The target was a DUF4177 domain-containing protein from Chloroflexota.

Target sequence: MERWEYEITTHTAGEVLKVREELGHPREPQGPDVVYCDTEGMCFFDEAPNPYVEAIVHILNEKGKEGWELVQIAFRQNDFICIWRREV

Starting nanobody, numbered sequentially along the chain: QVQLQESGGGLVQAGGSLRLSCAASGNTLDFYIVGWYRQAPGKEREFVAGIFVDETKYADSVKGRFTISRDNAKNTVYLQMNSLKPEDTAVYYCAAAFIITGEGYWGQGTQVTVSS

Structure prediction before any mutation:
Amino acid sequence: MERWEYEITTHTAGEVLKVREELGHPREPQGPDVVYCDTEGMCFFDEAPNPYVEAIVHILNEKGKEGWELVQIAFRQNDFICIWRREV
Amino acid sequence: QVQLQESGGGLVQAGGSLRLSCAASGNTLDFYIVGWYRQAPGKEREFVAGIFVDETKYADSVKGRFTISRDNAKNTVYLQMNSLKPEDTAVYYCAAAFIITGEGYWGQGTQVTVSS
Repeated sequence: MERWEYEITTHTAGEVLKVREELGHPREPQGPDVVYCDTEGMCFFDEAPNPYVEAIVHILNEKGKEGWELVQIAFRQNDFICIWRREV
Repeated sequence: QVQLQESGGGLVQAGGSLRLSCAASGNTLDFYIVGWYRQAPGKEREFVAGIFVDETKYADSVKGRFTISRDNAKNTVYLQMNSLKPEDTAVYYCAAAFIITGEGYWGQGTQVTVSS
């Protein structure tokens, strides 16, 4: 019989930028890493992996080190929310 | 879905200034990289300036003359263009790209004409 404990965390774009910098992607004199957007509105990053995705993954992995499983992530207007669970 | 509307273009004499606005609706721009691009007749669209949160980036041709900024309360990004040159004549486009996927949106463009 599985029993679950839940936790919710909230994260802002400013936090994502700060984590990106902490991971060794300092603010460049040139700024954000978007290089090209096509006429259909798709934009492409110069670098792989995407440093913003790396920053978000780091936020998730820090919670994962505490034994939490991500149930859902949702991007809202001013933040994103993570719903976590762990077995008790 | 994000919708972008540029404004503030027009005719200006060389050495003059203009401020372009890019107003967003449908969502906030918090998790979007917002940029200004321009296209002169017969040329490809080129990057001018970009912003994410408070981090900014400029093309070499506009550094020191143009400033990108944002007003989160108005959900609007600005391009302050100073010391304008005839070479700055172009249609200016605002674009916003989601930081995870790069999926993005363009405005319709606003004409800037710099006379000598």

All structures and effects on binding described here were predicted by computation, and none was measured.

## Variant 1: CDR2

F52->D + T56->W was strongly disfavored by the calculation, so the starting nanobody remained the working design. Binder F52 had lain against target A13, L17, P32 and Y52. The aspartate traded that nonpolar contact for a salt bridge to target R20 and a hydrogen bond to target Y52, while the new tryptophan only grazed the target. The polar bonds probably could not repay the loss of the ring.

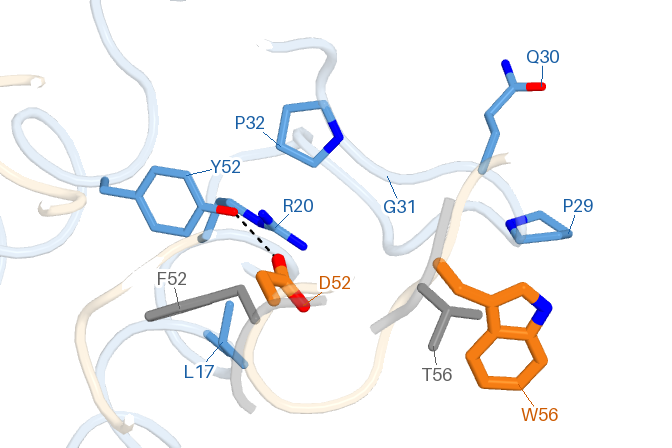
F52->D + T56->W near target L17, R20, P32 and Y52, with old side chains gray, new ones orange and target residues blue. These views use one predicted model apiece and draw its polar contacts as dashes; a bond that most other predictions lack is treated as absent in the text.

## Variant 2: all three CDRs

The calculation disfavored F31->Y + F52->Y + A97->Q. Binder Y31 kept the phenylalanine's contacts with target T12, A13, F75, D79 and F80, and both new tyrosines hydrogen-bonded to the target backbone. Binder Q97 did likewise at target C43, but binder F98 lost target F75. The added bonds may not have covered the cost of stripping water from polar groups in largely nonpolar surroundings.

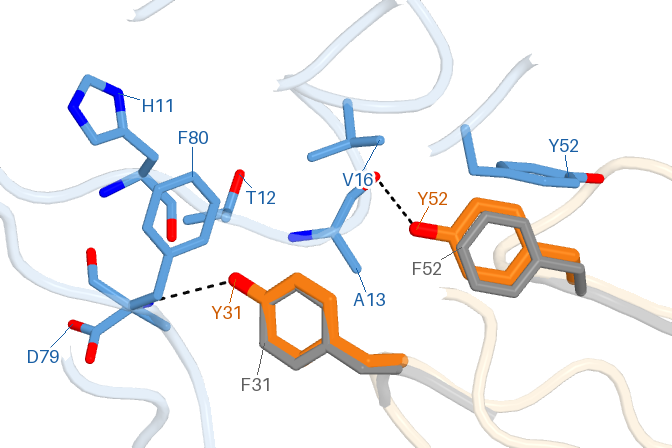
F31->Y + F52->Y beside target H11, A13, Y52 and F80.

## Variant 3: CDR1 and CDR2

D30->Q + K57->R was favored and became the working design. Binder position 30 stayed at the fringe of the interface. In CDR2, the lysine had simply rested on target G31 and P32, whereas the arginine hydrogen-bonded to the G31 backbone and formed a salt bridge with target D33. That makes R57 the likelier contributor, although it sat near the like-charged target R20 and binder D54 lost its salt bridge to target R27.

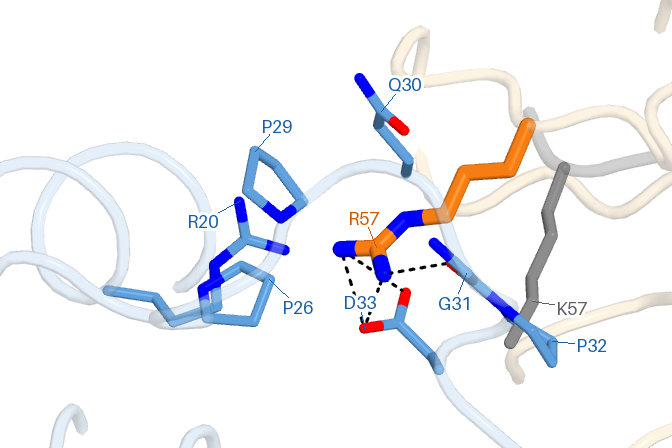
K57->R among target R20, G31, P32 and D33.

## Variant 4: CDR1 and CDR3

I33->R + I99->L was disfavored. Binder R33 gained a salt bridge to target D33 but let go of target V34, and binder R57 lost close contact with target P32 and D33. The leucine preserved the backbone hydrogen bond to target N50 and added target V16. The arginine seems the likelier liability, since it put a charge against the rings of target F45 and Y52.

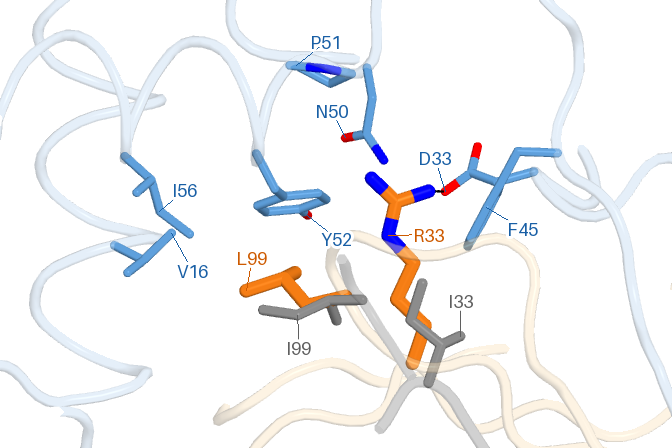
I33->R + I99->L with target V16, D33, F45, N50 and Y52.

## Variant 5: CDR3

The calculation favored A95->L + A97->V + F98->M, and these edits were carried forward. Binder A95 had made no lasting contact, but leucine reached target C37 and C43. Valine at 97 extended the alanine's contact with C43 to target V34 and F45. Methionine at 98 gave up target F75 and only brushed F45, so the gain probably came from the larger aliphatic side chains covering this hydrophobic patch. In this model binder R57 also formed a salt bridge with target D46.

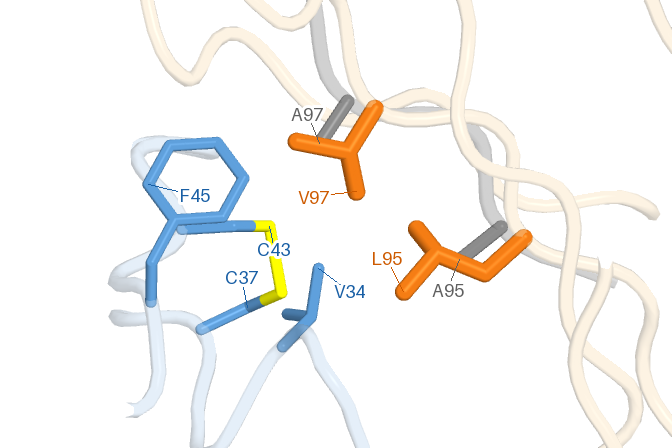
A95->L + A97->V against target V34, C37, C43 and F45.

## Variant 6: CDR2 and CDR3

F52->L + R57->S + V97->A was strongly disfavored relative to the new working design. Binder L52 kept target L17 and Y52 but missed A13. The serine lay against target P29 and Q30, without the arginine's salt bridges, and the alanine no longer held the hydrophobic patch. Each smaller side chain surrendered something, so the cost may have been shared.

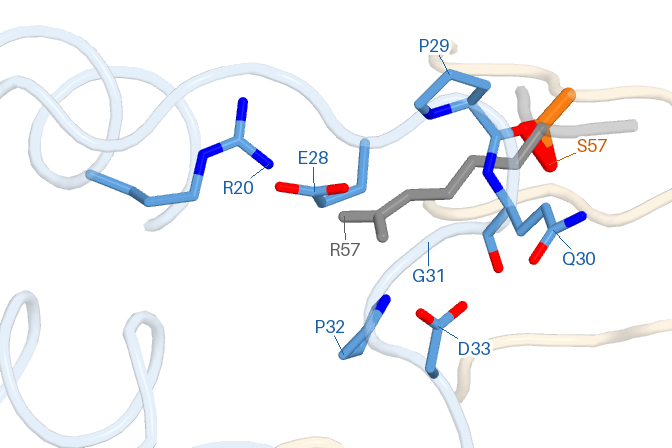
R57->S near target P29, Q30 and D33.

## Variant 7: CDR2 and CDR3

R57->K + I99->M was also strongly disfavored. The lysine settled back on target G31 and P32, with no salt bridge to D33 or D46. The methionine kept the isoleucine's contacts with target N50 and Y52 and added V16. Positive charge alone thus seemed insufficient at binder position 57, where arginine's reach and broad hydrogen-bonding tip may matter.

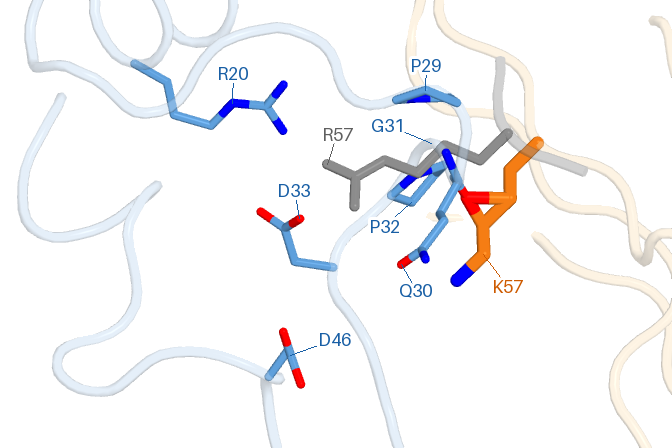
R57->K beside target G31, P32, D33 and D46.

## Variant 8: CDR3

The calculation disfavored L95->M + E103->D. Binder position 103 only skimmed target G41 and M42 with either acid. The methionine, however, left target C37 and C43 for V34, while binder I33 lost V34 and binder V97 lost target F45. Branched leucine perhaps fitted among its neighbors better than a flexible chain of similar size.

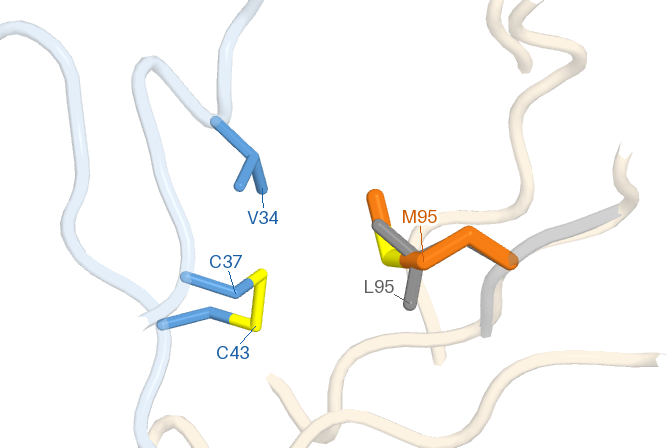
L95->M with target V34, C37 and C43.

## Variant 9: CDR3

G102->L + G104->D was heavily disfavored. The binder glycines had made backbone-to-backbone hydrogen bonds with a target strand, G102 with C43 and G104 with G41. These bonds vanished, leaving the leucine against target F45 and the aspartate scarcely engaged. Having no side chain probably let the glycines bring the loop close enough to pair with the strand.

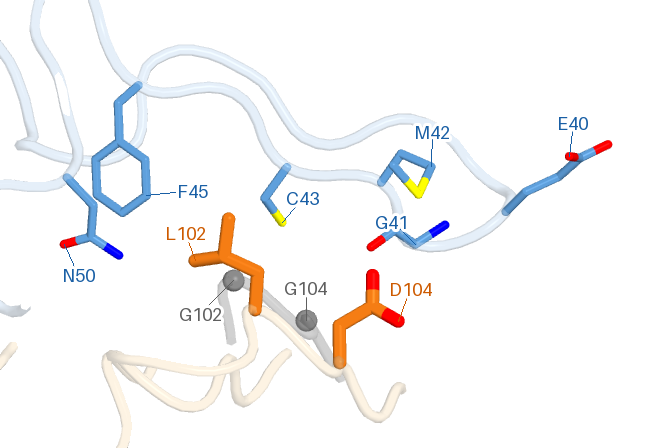
G102->L + G104->D along target G41, M42, C43 and F45.

## Variant 10: CDR2 and CDR3

The calculation strongly disfavored V53->I + R57->H + M98->S. Binder I53 retained target A13 and L17 but lost G14, and position 98 remained marginal. The histidine touched only target G31. Shorter than arginine and mostly uncharged, it formed no salt bridge to target D33 or D46, plausibly the main loss.

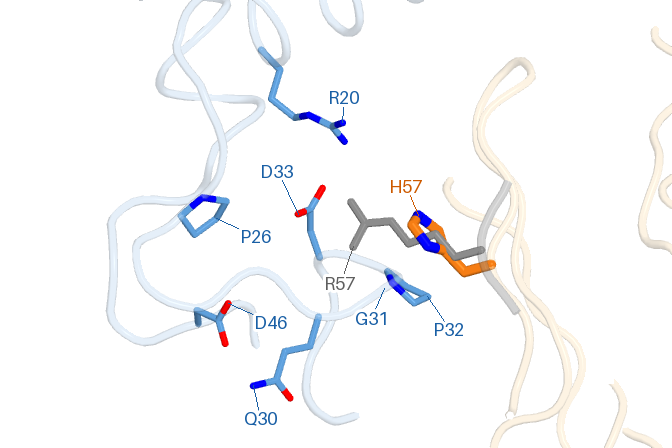
R57->H near target G31, D33 and D46.

## Variant 11: CDR1 and CDR3

T28->I + E103->L + G104->E was strongly disfavored. Lacking a hydroxyl, binder I28 could not keep the threonine's hydrogen bond to the backbone of target Q77, though binder Q30 picked one up. The leucine found no stable partner, and the glutamate lay against target C43 without the glycine's backbone bond to G41. Disturbed strand pairing may again have contributed.

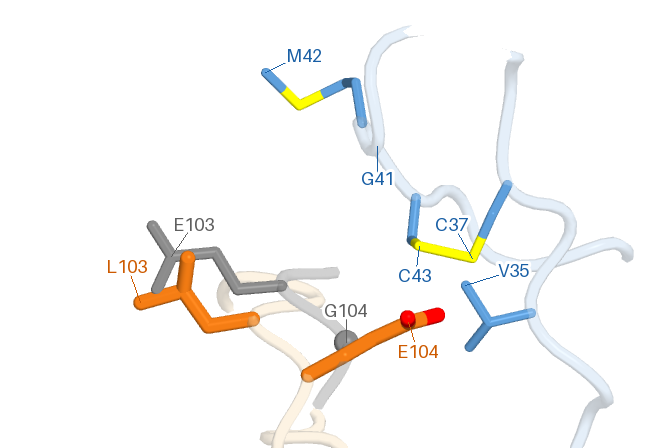
E103->L + G104->E next to target G41, M42 and C43.

## Variant 12: CDR2

F52->D + V53->F + E55->D was strongly disfavored, and the model could not place the nanobody reliably. Binder F52, V53 and E55 had all met target L17, with E55 also forming a salt bridge to target R20. With no trustworthy new contacts to inspect, I could only suspect that these edits spoiled the fit against that helix.

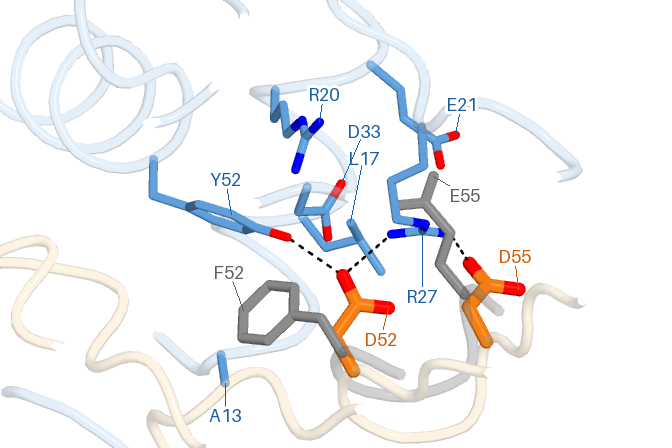
F52->D + E55->D with target A13, L17, R20 and Y52.

## Variant 13: CDR1

The calculation strongly disfavored N27->L + F31->P + I33->L. Binder position 27 stayed out of contact. The proline touched only target Q77, abandoning the site that F31 had filled between target T12, A13, F75, D79 and F80. Binder L33 kept target D33 and Y52 but lost V34 and F45. Removing the ring was probably costly, and proline may also have reshaped the loop.

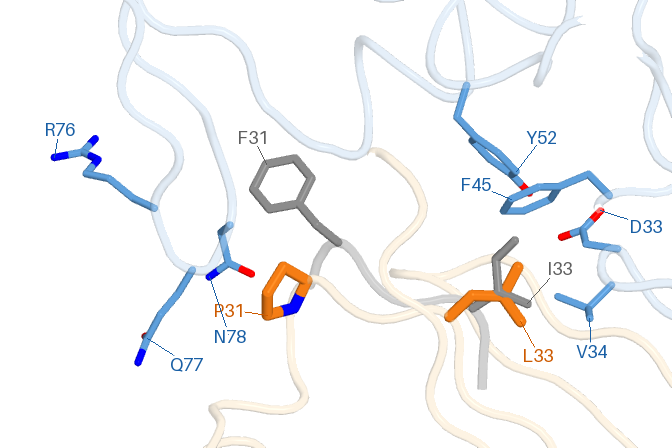
F31->P + I33->L near target V34, F45, Y52 and Q77.

## Variant 14: CDR2 and CDR3

R57->H + L95->A + V97->A was heavily disfavored. The histidine lay by target R27 and G31, again without salt bridges. Binder A95 fell out of contact and A97 kept only target C43. This undid the interactions gained in variants 3 and 5, supporting their value without separating their contributions.

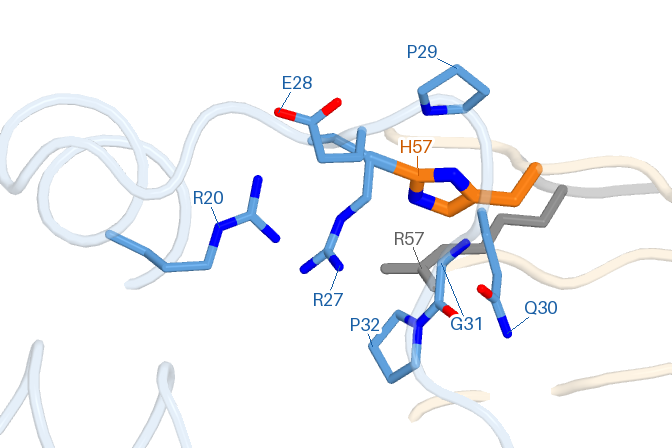
R57->H beside target R20, R27 and G31.

## Variant 15: CDR1 and CDR3

I33->A + L95->A + G102->R was strongly disfavored by the calculation. Neither alanine kept a hold on the target, and the nanobody shifted. The arginine reached target F45 and N50 and hydrogen-bonded to the backbone of D46 and A48, but the glycine's bond to target C43 was gone. The new bonds apparently could not replace the hydrophobic contact and strand pairing.

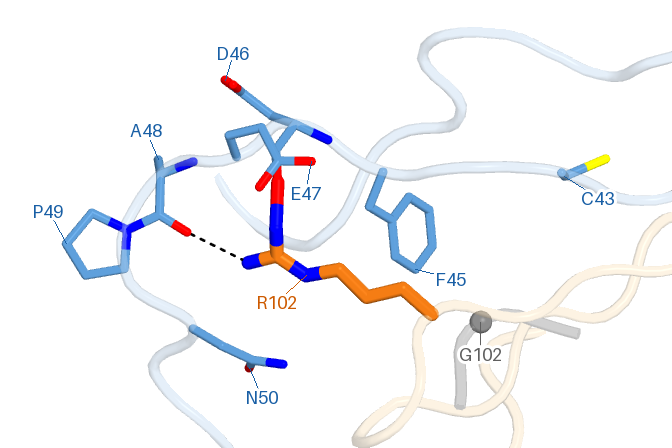
G102->R among target C43, F45, D46, A48 and N50.

## Variant 16: CDR2 and CDR3

The calculation strongly disfavored F52->N + L95->F and gave no dependable binding arrangement. The asparagine removed the ring that had met target A13, L17 and Y52, and phenylalanine may have been too bulky for the leucine's place by target C37 and C43. Neither explanation could be checked against new contacts.

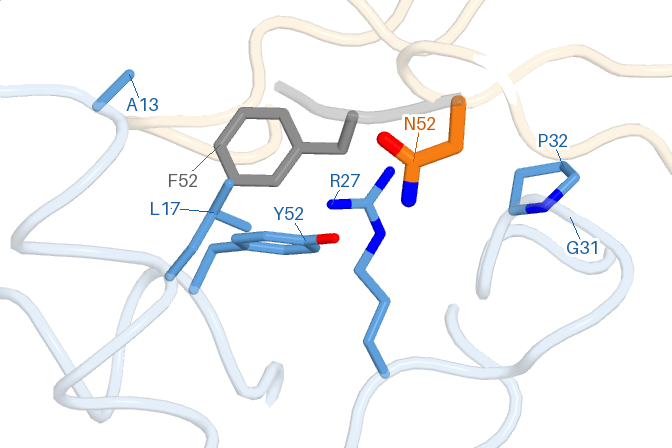
F52->N near target A13, L17 and Y52.

## Variant 17: CDR2 and CDR3

F52->E + E55->I + I99->V was strongly disfavored, again with the nanobody's position uncertain. The edits put a charge where binder F52 had made nonpolar contacts, removed the acid that paired with target R20, and shortened a side chain that had met target Y52. Replacement of F52 was common to all the variants that could not be placed, making it a natural suspect.

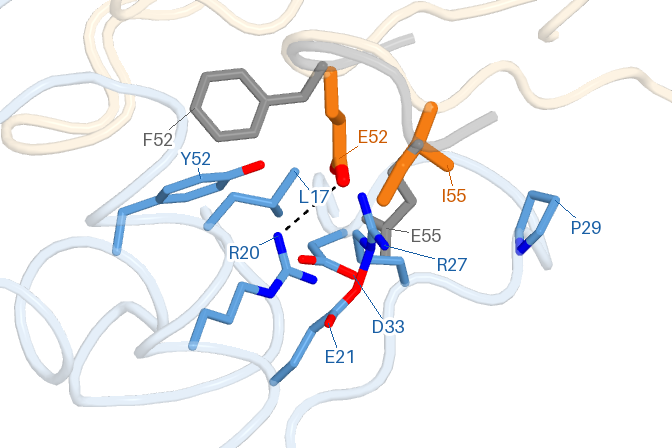
F52->E + E55->I with target L17, R20, E21 and Y52.

## Variant 18: CDR3

G102->M + G104->L was heavily disfavored. The methionine only grazed target F45 and N50, the leucine rested on target M42, and the nanobody shifted as the backbone bonds to target C43 and G41 disappeared. Nonpolar replacements fared poorly just as charged ones had, suggesting that side-chain bulk itself was the obstacle.

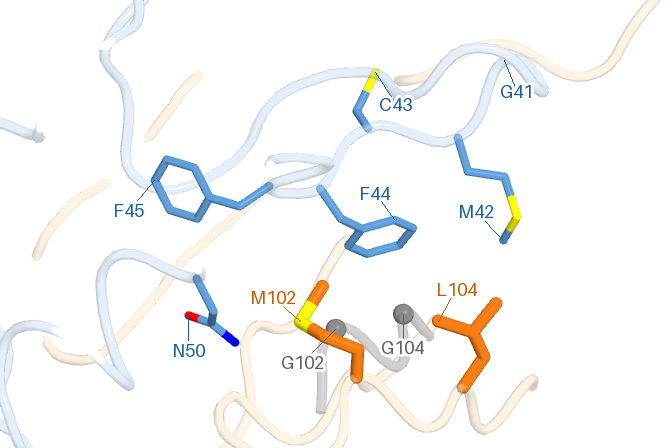
G102->M + G104->L along target G41, M42, C43 and F45.

## The resulting design

The best design overall was variant 5, which carried D30->Q + K57->R + A95->L + A97->V + F98->M. The calculation favored it strongly over the start and modelled its interface with confidence.

Final sequence: QVQLQESGGGLVQAGGSLRLSCAASGNTLQFYIVGWYRQAPGKEREFVAGIFVDETRYADSVKGRFTISRDNAKNTVYLQMNSLKPEDTAVYYCLAVMIITGEGYWGQGTQVTVSS

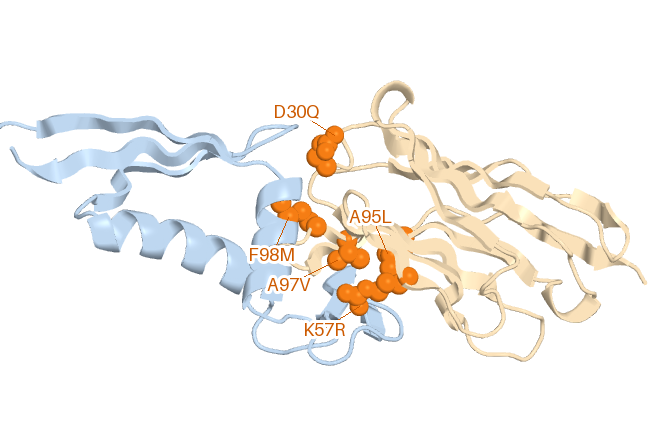
The final complex, with the target pale blue, the binder pale orange and side chains that differ from the start as orange spheres.

Edits always came in groups, so the preferences at individual positions remain inferences. The predictions favored a largely hydrophobic binder surface, with phenylalanine at 31 against target A13, F75 and F80, and another at 52 which, with binder V53, covered target A13 and L17. Branched aliphatic side chains at binder 33, 95 and 97 suited the patch formed by target V34, C37, C43 and F45, while binder I99 and I100 met target Y52, I56 and F75.

Around that surface, the favored designs had a few well-placed polar interactions: binder R57 with target D33 and D46, binder E55 with target R20, and binder T28 with the backbone of target Q77. Glycines at binder 102 and 104 let CDR3 pair with target C43 and G41. The predictions argued against giving those glycines side chains, replacing R57 even with lysine, and shrinking the hydrophobic contact residues or making them polar, even where doing so offered a new hydrogen bond or salt bridge.